User: The target is a Nudix hydrolase domain-containing protein from Vallitalea.

Target sequence: MNIEFYDFLSDNDKLKFVVINARYKDEWIFVRHKERDTWEMPGGHIEKDEMPDKAAGRELYEETGAIDYKLIPICDYSVEIDGIKNYGRLYYADVVKLDDLGDFEIAEIMTKEELPTKLTYGEIIPILHKKIVSELELRDYKT

Starting minibinder: MRTPEEYVEELEEYGLLPEHAEELLELVRSGDPAAIDLARRLVEAMRFFKDNFGDVDFKEQLNAVFERFMRERNQ

The predicted pose of the binder on its target:
């Protein structure tokens, strides 16, 4: 498995997934899907004919209830296994207000200063989270 | 544990073209170790992506990987 980072790809059609590292009251938002006992960052599929920024806002709302936030694209990434690549876009969200969770796939959200110990994608999530945090520091965003 | 032939069948479900599946099936049935390994590794990769990212369409890439395998094999 190989993970690479890009300054935004010119071909948005390659992007299949969005990941949002969302901050609320100085902590990171993590979500737990109803069928799992593990935590992950908000995120999901880009729908057919959906722009990446719209997908990121939609997934953030659906999974956390965020209704007042600033959404910042960070970079693109790929995960490659045996010549098959999955491409996604990483976002930071500065969340001001959360609404109640809708009745979707998410059982629970939490906030923490650090990554949870039980991660759904234990090899991938720490790498993506660290990349977003380091990019925010380089750009002088408050984390 | 799946047989090599069952791996080829699963790859068709992920979008391996019928003509490519026929070629791969011939090779796995002949006992070609590289073809058997390819079929297994691609199924495991497709399962990993499905489990971690949901239903994403990899049809084009899946067939390109097989085409590259056949091209390199025929050199």
């Amino acid at each position: 498995m190989n993970i690479e980072f890009y300054d935004f790809l010119s071909d948005n059609d390659k992007l299949k997934f969005v990941v949002i590292n969302a901050r609320y009251k100085d902590e990171w938002i993590f979500v737990r899907h109803k069928e799992r006992d593990t935590w992950e960052m908000p995120g999901g599929h880009i729908e057919k004919d959906e722009m990446p920024d719209k997908a990121a806002g939609r997934e953030l709302y659906e999974e956390t209830g965020a209704i007042d936030y600033k959404l910042i694209p960070i970079c693109d990434y790929s995960v490659e296994i045996d010549g098959i690549k999955n491409y996604g876009r990483l976002y930071y969200a500065d969340v001001v207000k959360l609404d109640d969770l809708g009745d979707f796939e998410i059982a629970e959200i939490m906030t923490k200063e650090e990554l949870p110990t039980k991660l759904t994608y234990g090899e991938i999530i720490p790498i993506l989270h660290k990349k977003i945090v380091s990019e925010l520091e380089l750009r002088d965003y408050k984390t | 544990m799946r047989t090599p032939e069952e791996y080829v069948e699963e790859l068709e479900e992920y979008g391996l073209l019928p003509e490519h599946a026929e070629e791969l099936l011939e090779l796995v049935r002949s006992g070609d170790p590289a073809a058997i390994d390819l079929a297994r590794r691609l199924v495991e990769a497709m399962r990993f992506f499905k489990d971690n990212f949901g239903d994403v369409d990899f049809k084009e890439q899946l067939n390109a990987v097989f085409e590259r395998f056949m091209r390199e094999r025929n050199q």

Advisor: All structures and binding outcomes here are computed predictions, and none comes from a laboratory measurement.

User: What does F49E+Q61G do to the starting binder?

Advisor: It is predicted to bind far worse, and no reliable pose emerges. The binder's F49, in helix 3, originally rests on the target's V79, I81, I84 and N86. Its Q61, in helix 4, lies against I84 and hydrogen-bonds to the K85 backbone. Putting a charge on a greasy patch and removing the glutamine side chain could each be costly, but this mutant cannot separate them.

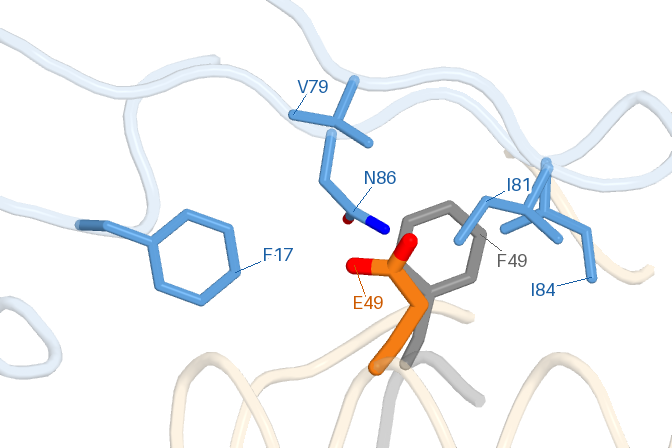
F49E beside the target's F17, V79, I81, I84 and N86, with the old side chain gray, the new one orange and target residues blue. In every panel, a dashed line is a polar contact in that particular model; the discussion ignores those that don't recur across predictions.

User: What about F49L+L62K?

Advisor: This mutant is also predicted to bind far worse than the start, with no trustworthy pose. Leucine is hydrophobic but may cover less of the target's strands than F49 does. The binder's L62, in helix 4, only grazes the target's I84, so lysine there might instead disturb the binder's own packing.

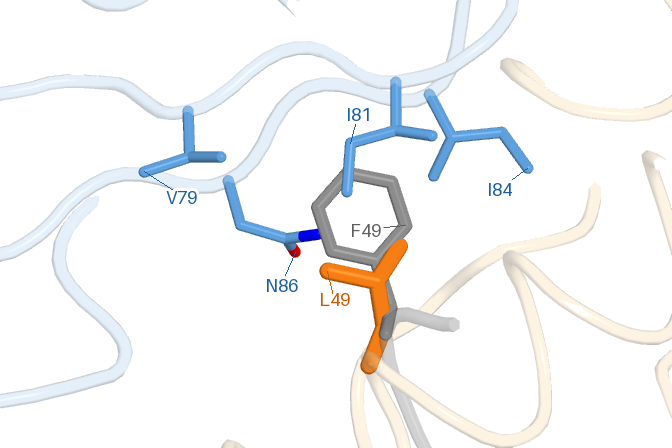
F49L with the target's V79, I81, I84 and N86.

User: How does F58N fare?

Advisor: It is predicted to bind better and becomes the best design so far. The binder's F58, in the loop before helix 4, leans on the target's I84 and N86. Asparagine keeps the I84 contact and hydrogen-bonds to N86, suggesting that a small polar group suits this partly polar spot.

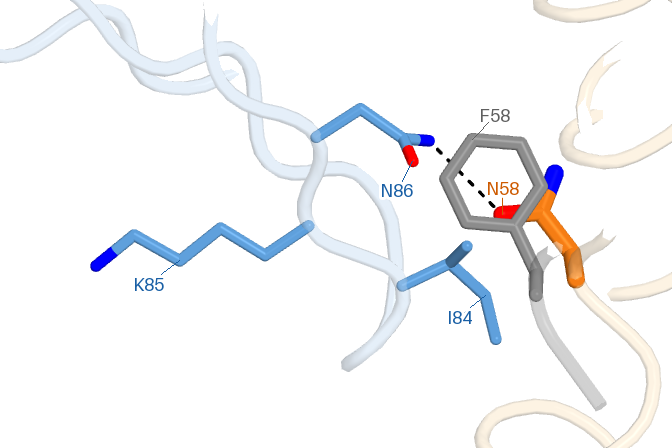
F58N with the target's I84, K85 and N86.

User: With N58 in place, what does R41Y do?

Advisor: The mutant is predicted to bind worse. R41, in the binder's helix 3, forms a salt bridge with the target's D82, whereas neutral tyrosine hardly reaches it. The binder's F53 gains contact with the target's Y77, apparently too little to repay the lost charge pair.

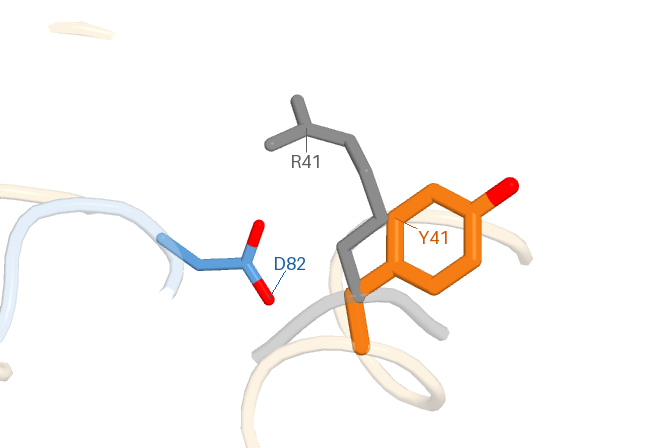
R41Y with the target's D82.

User: And G54E+M70L?

Advisor: Predicted binding is about the same, so neither replacement is kept. Binder loop position 54 only brushes the target's H45 as either glycine or glutamate, and position 70, in helix 4, has no lasting target contact either way.

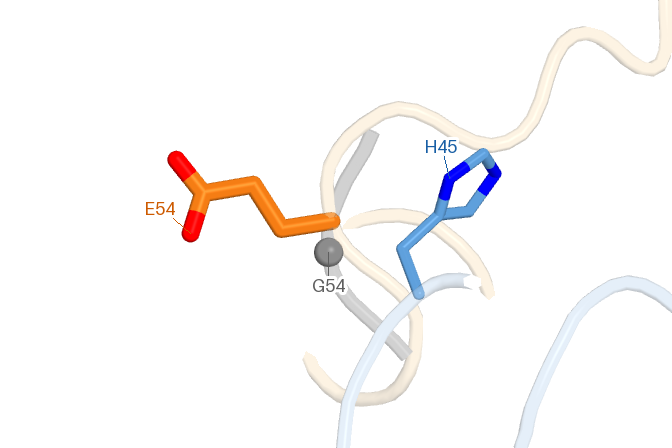
G54E with the target's H45.

User: What happens with R41K+F49L?

Advisor: It is predicted to bind worse than the best design so far. Lysine keeps the positive charge but loses the salt bridge to the target's D82, perhaps because it is shorter than arginine. L49 holds the target's I81 and I84 but lets go of V79 and N86. New contacts from the binder's D51, F53 and G54 do not compensate, and either replacement could be responsible.

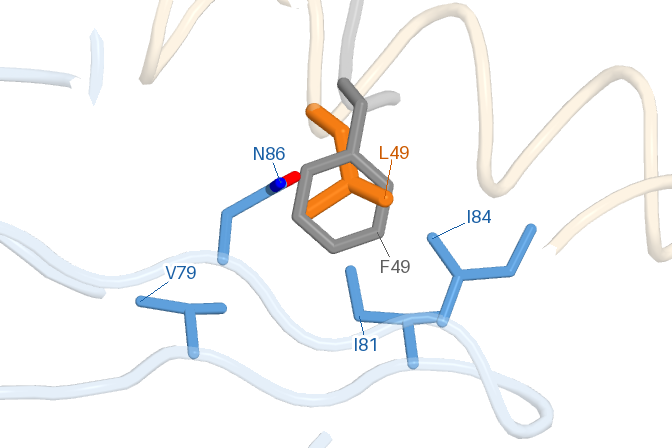
F49L with the target's V79, I81, I84 and N86.

User: What about Q61Y?

Advisor: This one is predicted to bind far worse. Tyrosine lies against the target's I84 and K85 but loses glutamine's hydrogen bond to the K85 backbone. A strand's exposed backbone needs a precisely placed partner, which the amide probably supplies and the ring does not.

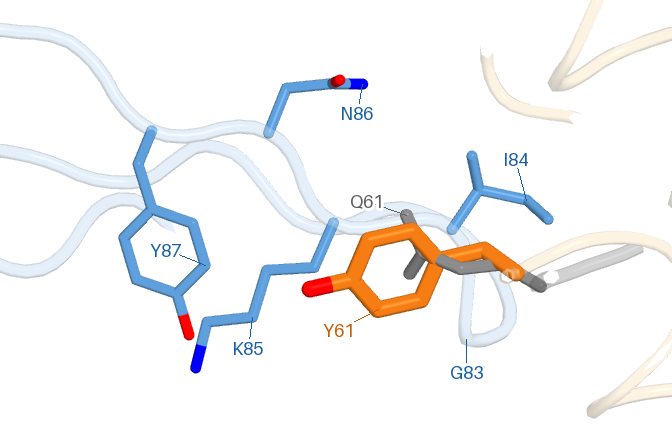
Q61Y with the target's G83, I84, K85, N86 and Y87.

User: How does G54Y+N58Y do?

Advisor: The pair is predicted to bind worse. The binder's Y54 gains a backbone hydrogen bond to the target's H45, while Y58 touches I84 and N86 and still hydrogen-bonds to N86. These contacts do not explain the decline, though two bulky rings may strain the loop.

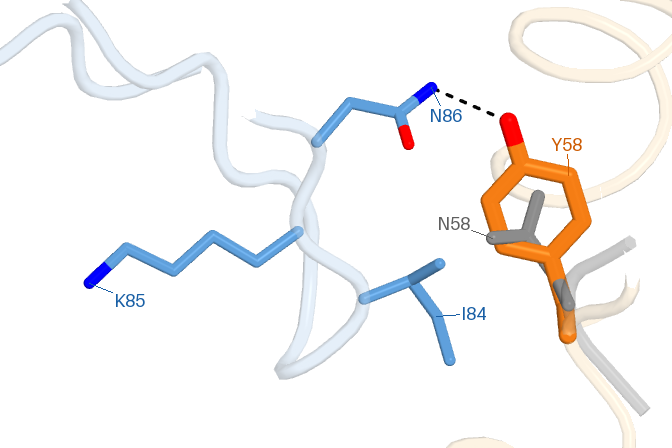
N58Y with the target's I84, K85 and N86.

User: And R41Y+Q61H?

Advisor: The mutant is predicted to bind far worse, and its pose is too uncertain to read. It removes both the arginine that pairs with the target's D82 and the glutamine that bonds to the K85 backbone. R41Y alone does less harm, which suggests that histidine is a poor stand-in for Q61.

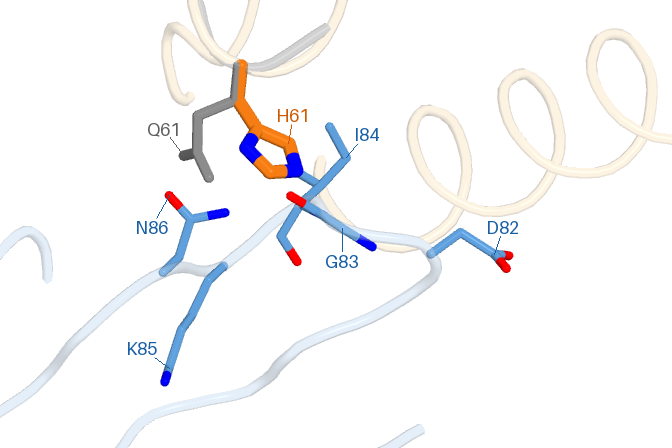
Q61H, laid onto the earlier design's pose, with the target's D82, G83, I84, K85 and N86.

User: What does N52G+V56P do?

Advisor: It is predicted to bind far better, making it the best design so far. In the binder's loop, N52 gives up its contact with the target's Y121, and G52 only skims F17 and H45. Position 56 moves from the target's F17 to H45 as proline.

The gains lie nearby: the binder's D51 forms a salt bridge with the target's R36, and F53 reaches V19 and makes a backbone hydrogen bond to Y77. Glycine permits unusual backbone angles and proline restricts them, so together they may shape the loop to seat F53. Neither can be credited alone.

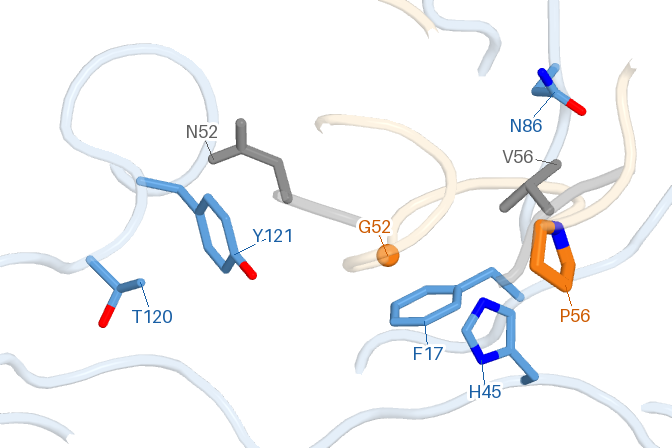
V56P and N52G with the target's F17, H45, N86, T120 and Y121.

User: Building on G52, P56 and N58, what about N58L?

Advisor: It is predicted to bind far worse. Leucine is close to asparagine in size and still touches the target's I84, but its side chain cannot hydrogen-bond to N86. The binder's D55 also loses its backbone bond to N86, and F53 loses V19 and its bond to Y77. N58 therefore seems to steady the whole loop.

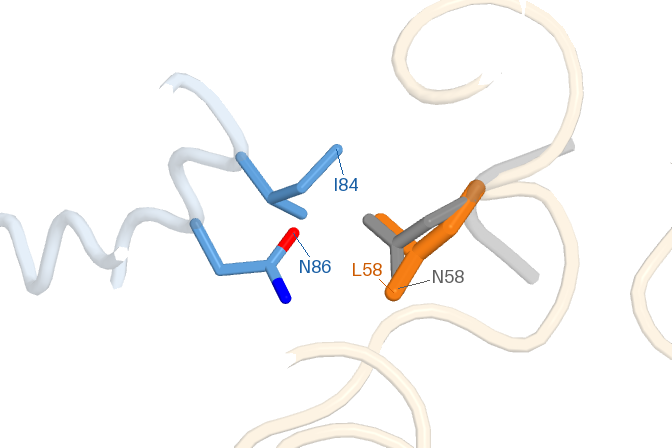
N58L with the target's I84 and N86.

User: How about L42F?

Advisor: That mutant is predicted to bind worse. L42, in the binder's helix 3, scarcely meets the target's D82, while phenylalanine presses against it. The added contact may be unhelpful because a nonpolar ring shields the carboxylate from water without offering a hydrogen bond.

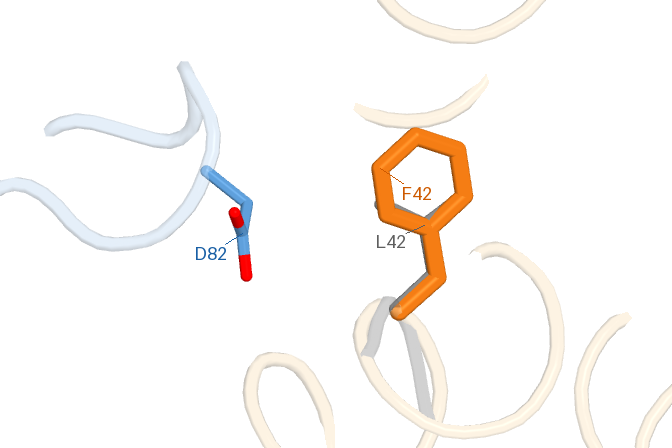
L42F with the target's D82.

User: What comes of N58H+L62V?

Advisor: Together they are predicted to bind far worse. H58 still hydrogen-bonds to the target's N86 but leaves I84, which V62, like leucine, only grazes. The binder's F53 loses its bond to Y77 and P56 leaves H45, while L42 and F48 pick up the target's I84 and Y121, respectively. A bond to N86 is apparently not enough, though V62 may share the blame.

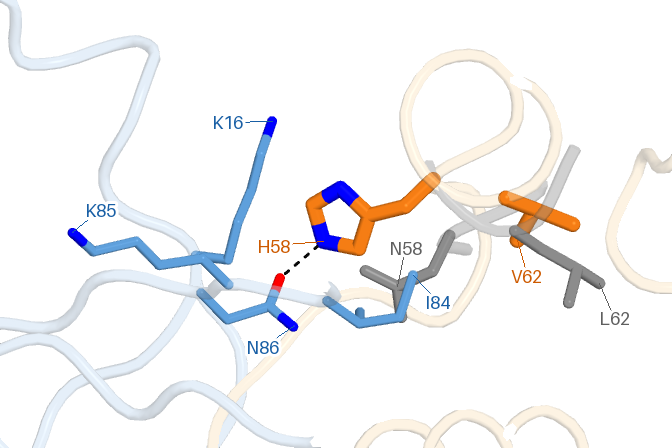
N58H and L62V with the target's K16, I84, K85 and N86.

User: And G52V+Q61Y?

Advisor: This is predicted to bind far worse. Y61 again lacks the bond to the target's K85 backbone. V52 settles on the target's Y121, while the binder's F53 loses V19, Y121 and its bond to Y77 and shifts toward V79. Valine may distort the turn, but Q61Y is very damaging alone in an earlier design, so valine's share is unclear.

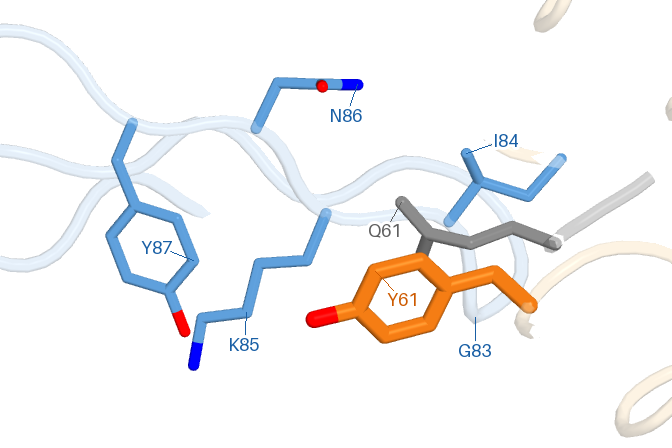
Q61Y with the target's G83, I84, K85, N86 and Y87.

User: What about F48Y+G54E?

Advisor: The mutant is predicted to bind far worse. F48, in the binder's helix 3, covers the target's M1, I81 and I124, and tyrosine trades M1 for Y121. E54 loses glycine's backbone bond to the target's H45. The salt bridge from the binder's D51 to R36 goes too, as does F53's hold on V19 and Y77. G54E appears harmless in the earlier loop, so either the reshaped loop needs glycine, the added hydroxyl fits poorly, or both.

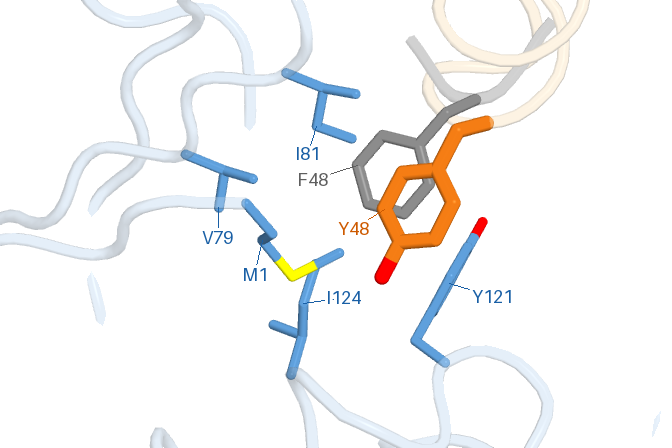
F48Y with the target's M1, V79, I81, Y121 and I124.

User: How does L42Y+F53T fare?

Advisor: It is predicted to bind far worse, and the pose shifts. The binder's F53 nestles among the target's V19, Y77, Y121, I124 and L128, whereas small, polar threonine makes no stable contact. The binder's links to R36, H45 and N86 through D51, G54 and D55 also break. Y42 rests on the target's D82 and may contribute, but the vacated hydrophobic pocket is the likelier cause.

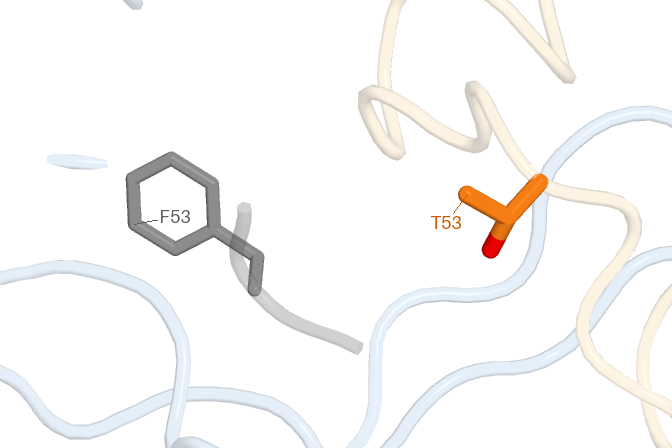
F53T, with the old binder laid onto the new pose and no target residue near enough to be drawn.

User: And F53V+L62K?

Advisor: This pair is predicted to bind far worse too. Valine is hydrophobic yet finds no lasting contact, suggesting that the pocket needs size as well. K62 remains at the fringe of the target's I84, and its effect is not isolated. The binder's D55 gains a salt bridge to the target's K16 but loses its backbone bond to N86, and F48 trades M1 for Y121.

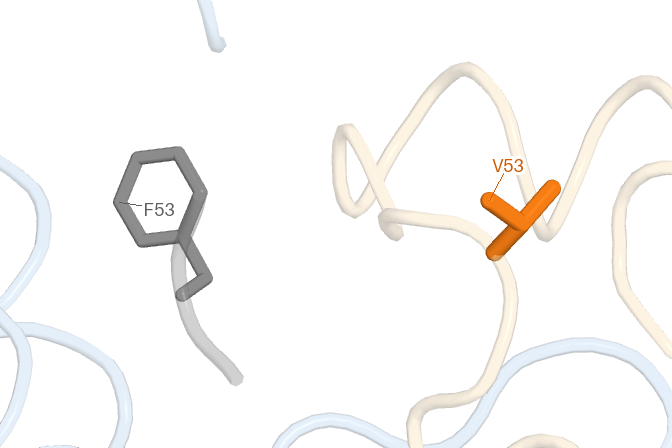
F53V, with the old binder laid onto the new pose and no target residue near enough to be drawn.

User: What does D55E do?

Advisor: It is predicted to bind far worse, despite keeping the charge. The binder's D55 lies against the target's K16 and makes a backbone hydrogen bond to N86, while the longer glutamate merely brushes H45. F53 loses V19 and its bond to Y77, and new backbone bonds from the binder's D51 and G52 do not make up for it. Aspartate's short side chain probably helps hold the loop's shape.

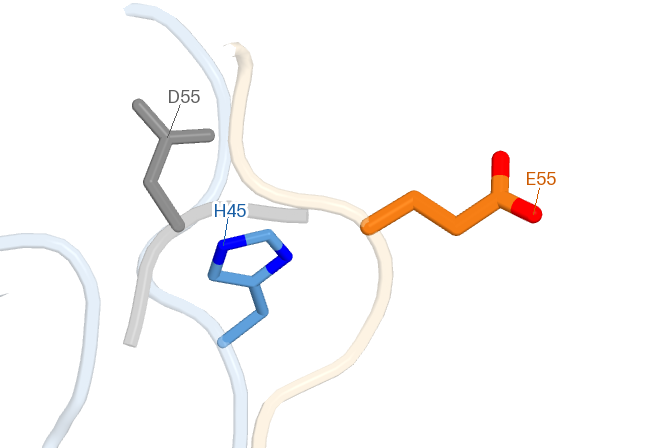
D55E with the target's H45, the old binder laid onto the new pose.

User: Which design is best overall?

Advisor: The one carrying N52G+V56P+F58N, which is predicted to bind far better than the start and has a confidently modelled interface.

Final sequence: MRTPEEYVEELEEYGLLPEHAEELLELVRSGDPAAIDLARRLVEAMRFFKDGFGDPDNKEQLNAVFERFMRERNQ

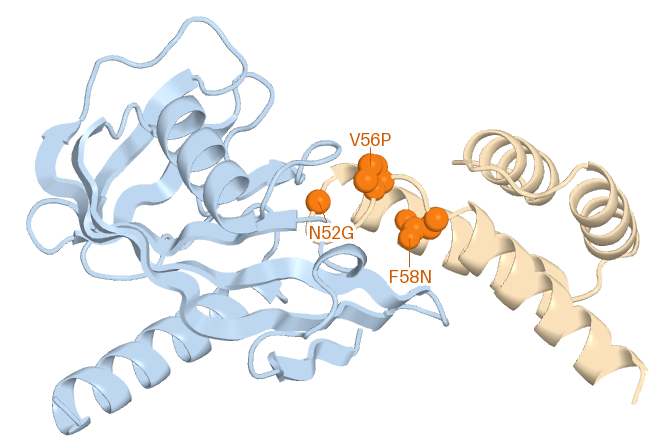
The whole final complex, with the target pale blue, the binder pale orange and the side chains that differ from the start as orange spheres.

User: What does this target want from a binder?

Advisor: The predictions favor large hydrophobic side chains held in place by well-fitted polar ones. The binder's F53 fills the pocket formed by the target's V19, Y77, Y121, I124 and L128. F48 and F49, with A45 beside them, cover the patch around the target's I81.

Around these, the favored design pairs binder R41 with target D82 and binder D51 with target R36. It uses the amides of N58 and Q61 to bond to the target's N86 and K85 backbone, respectively. In the loop, the predictions favor G52 and P56 together, a short aspartate at 55 and, less certainly, glycine at 54.

They argue against shrinking F49 or F53, though that evidence comes from paired replacements. They also disfavor a ring at binder position 41, 42 or 61 and a purely hydrophobic residue at 58. Even a conservative replacement such as D55E can be costly, and an added contact is worth little if it unseats the loop.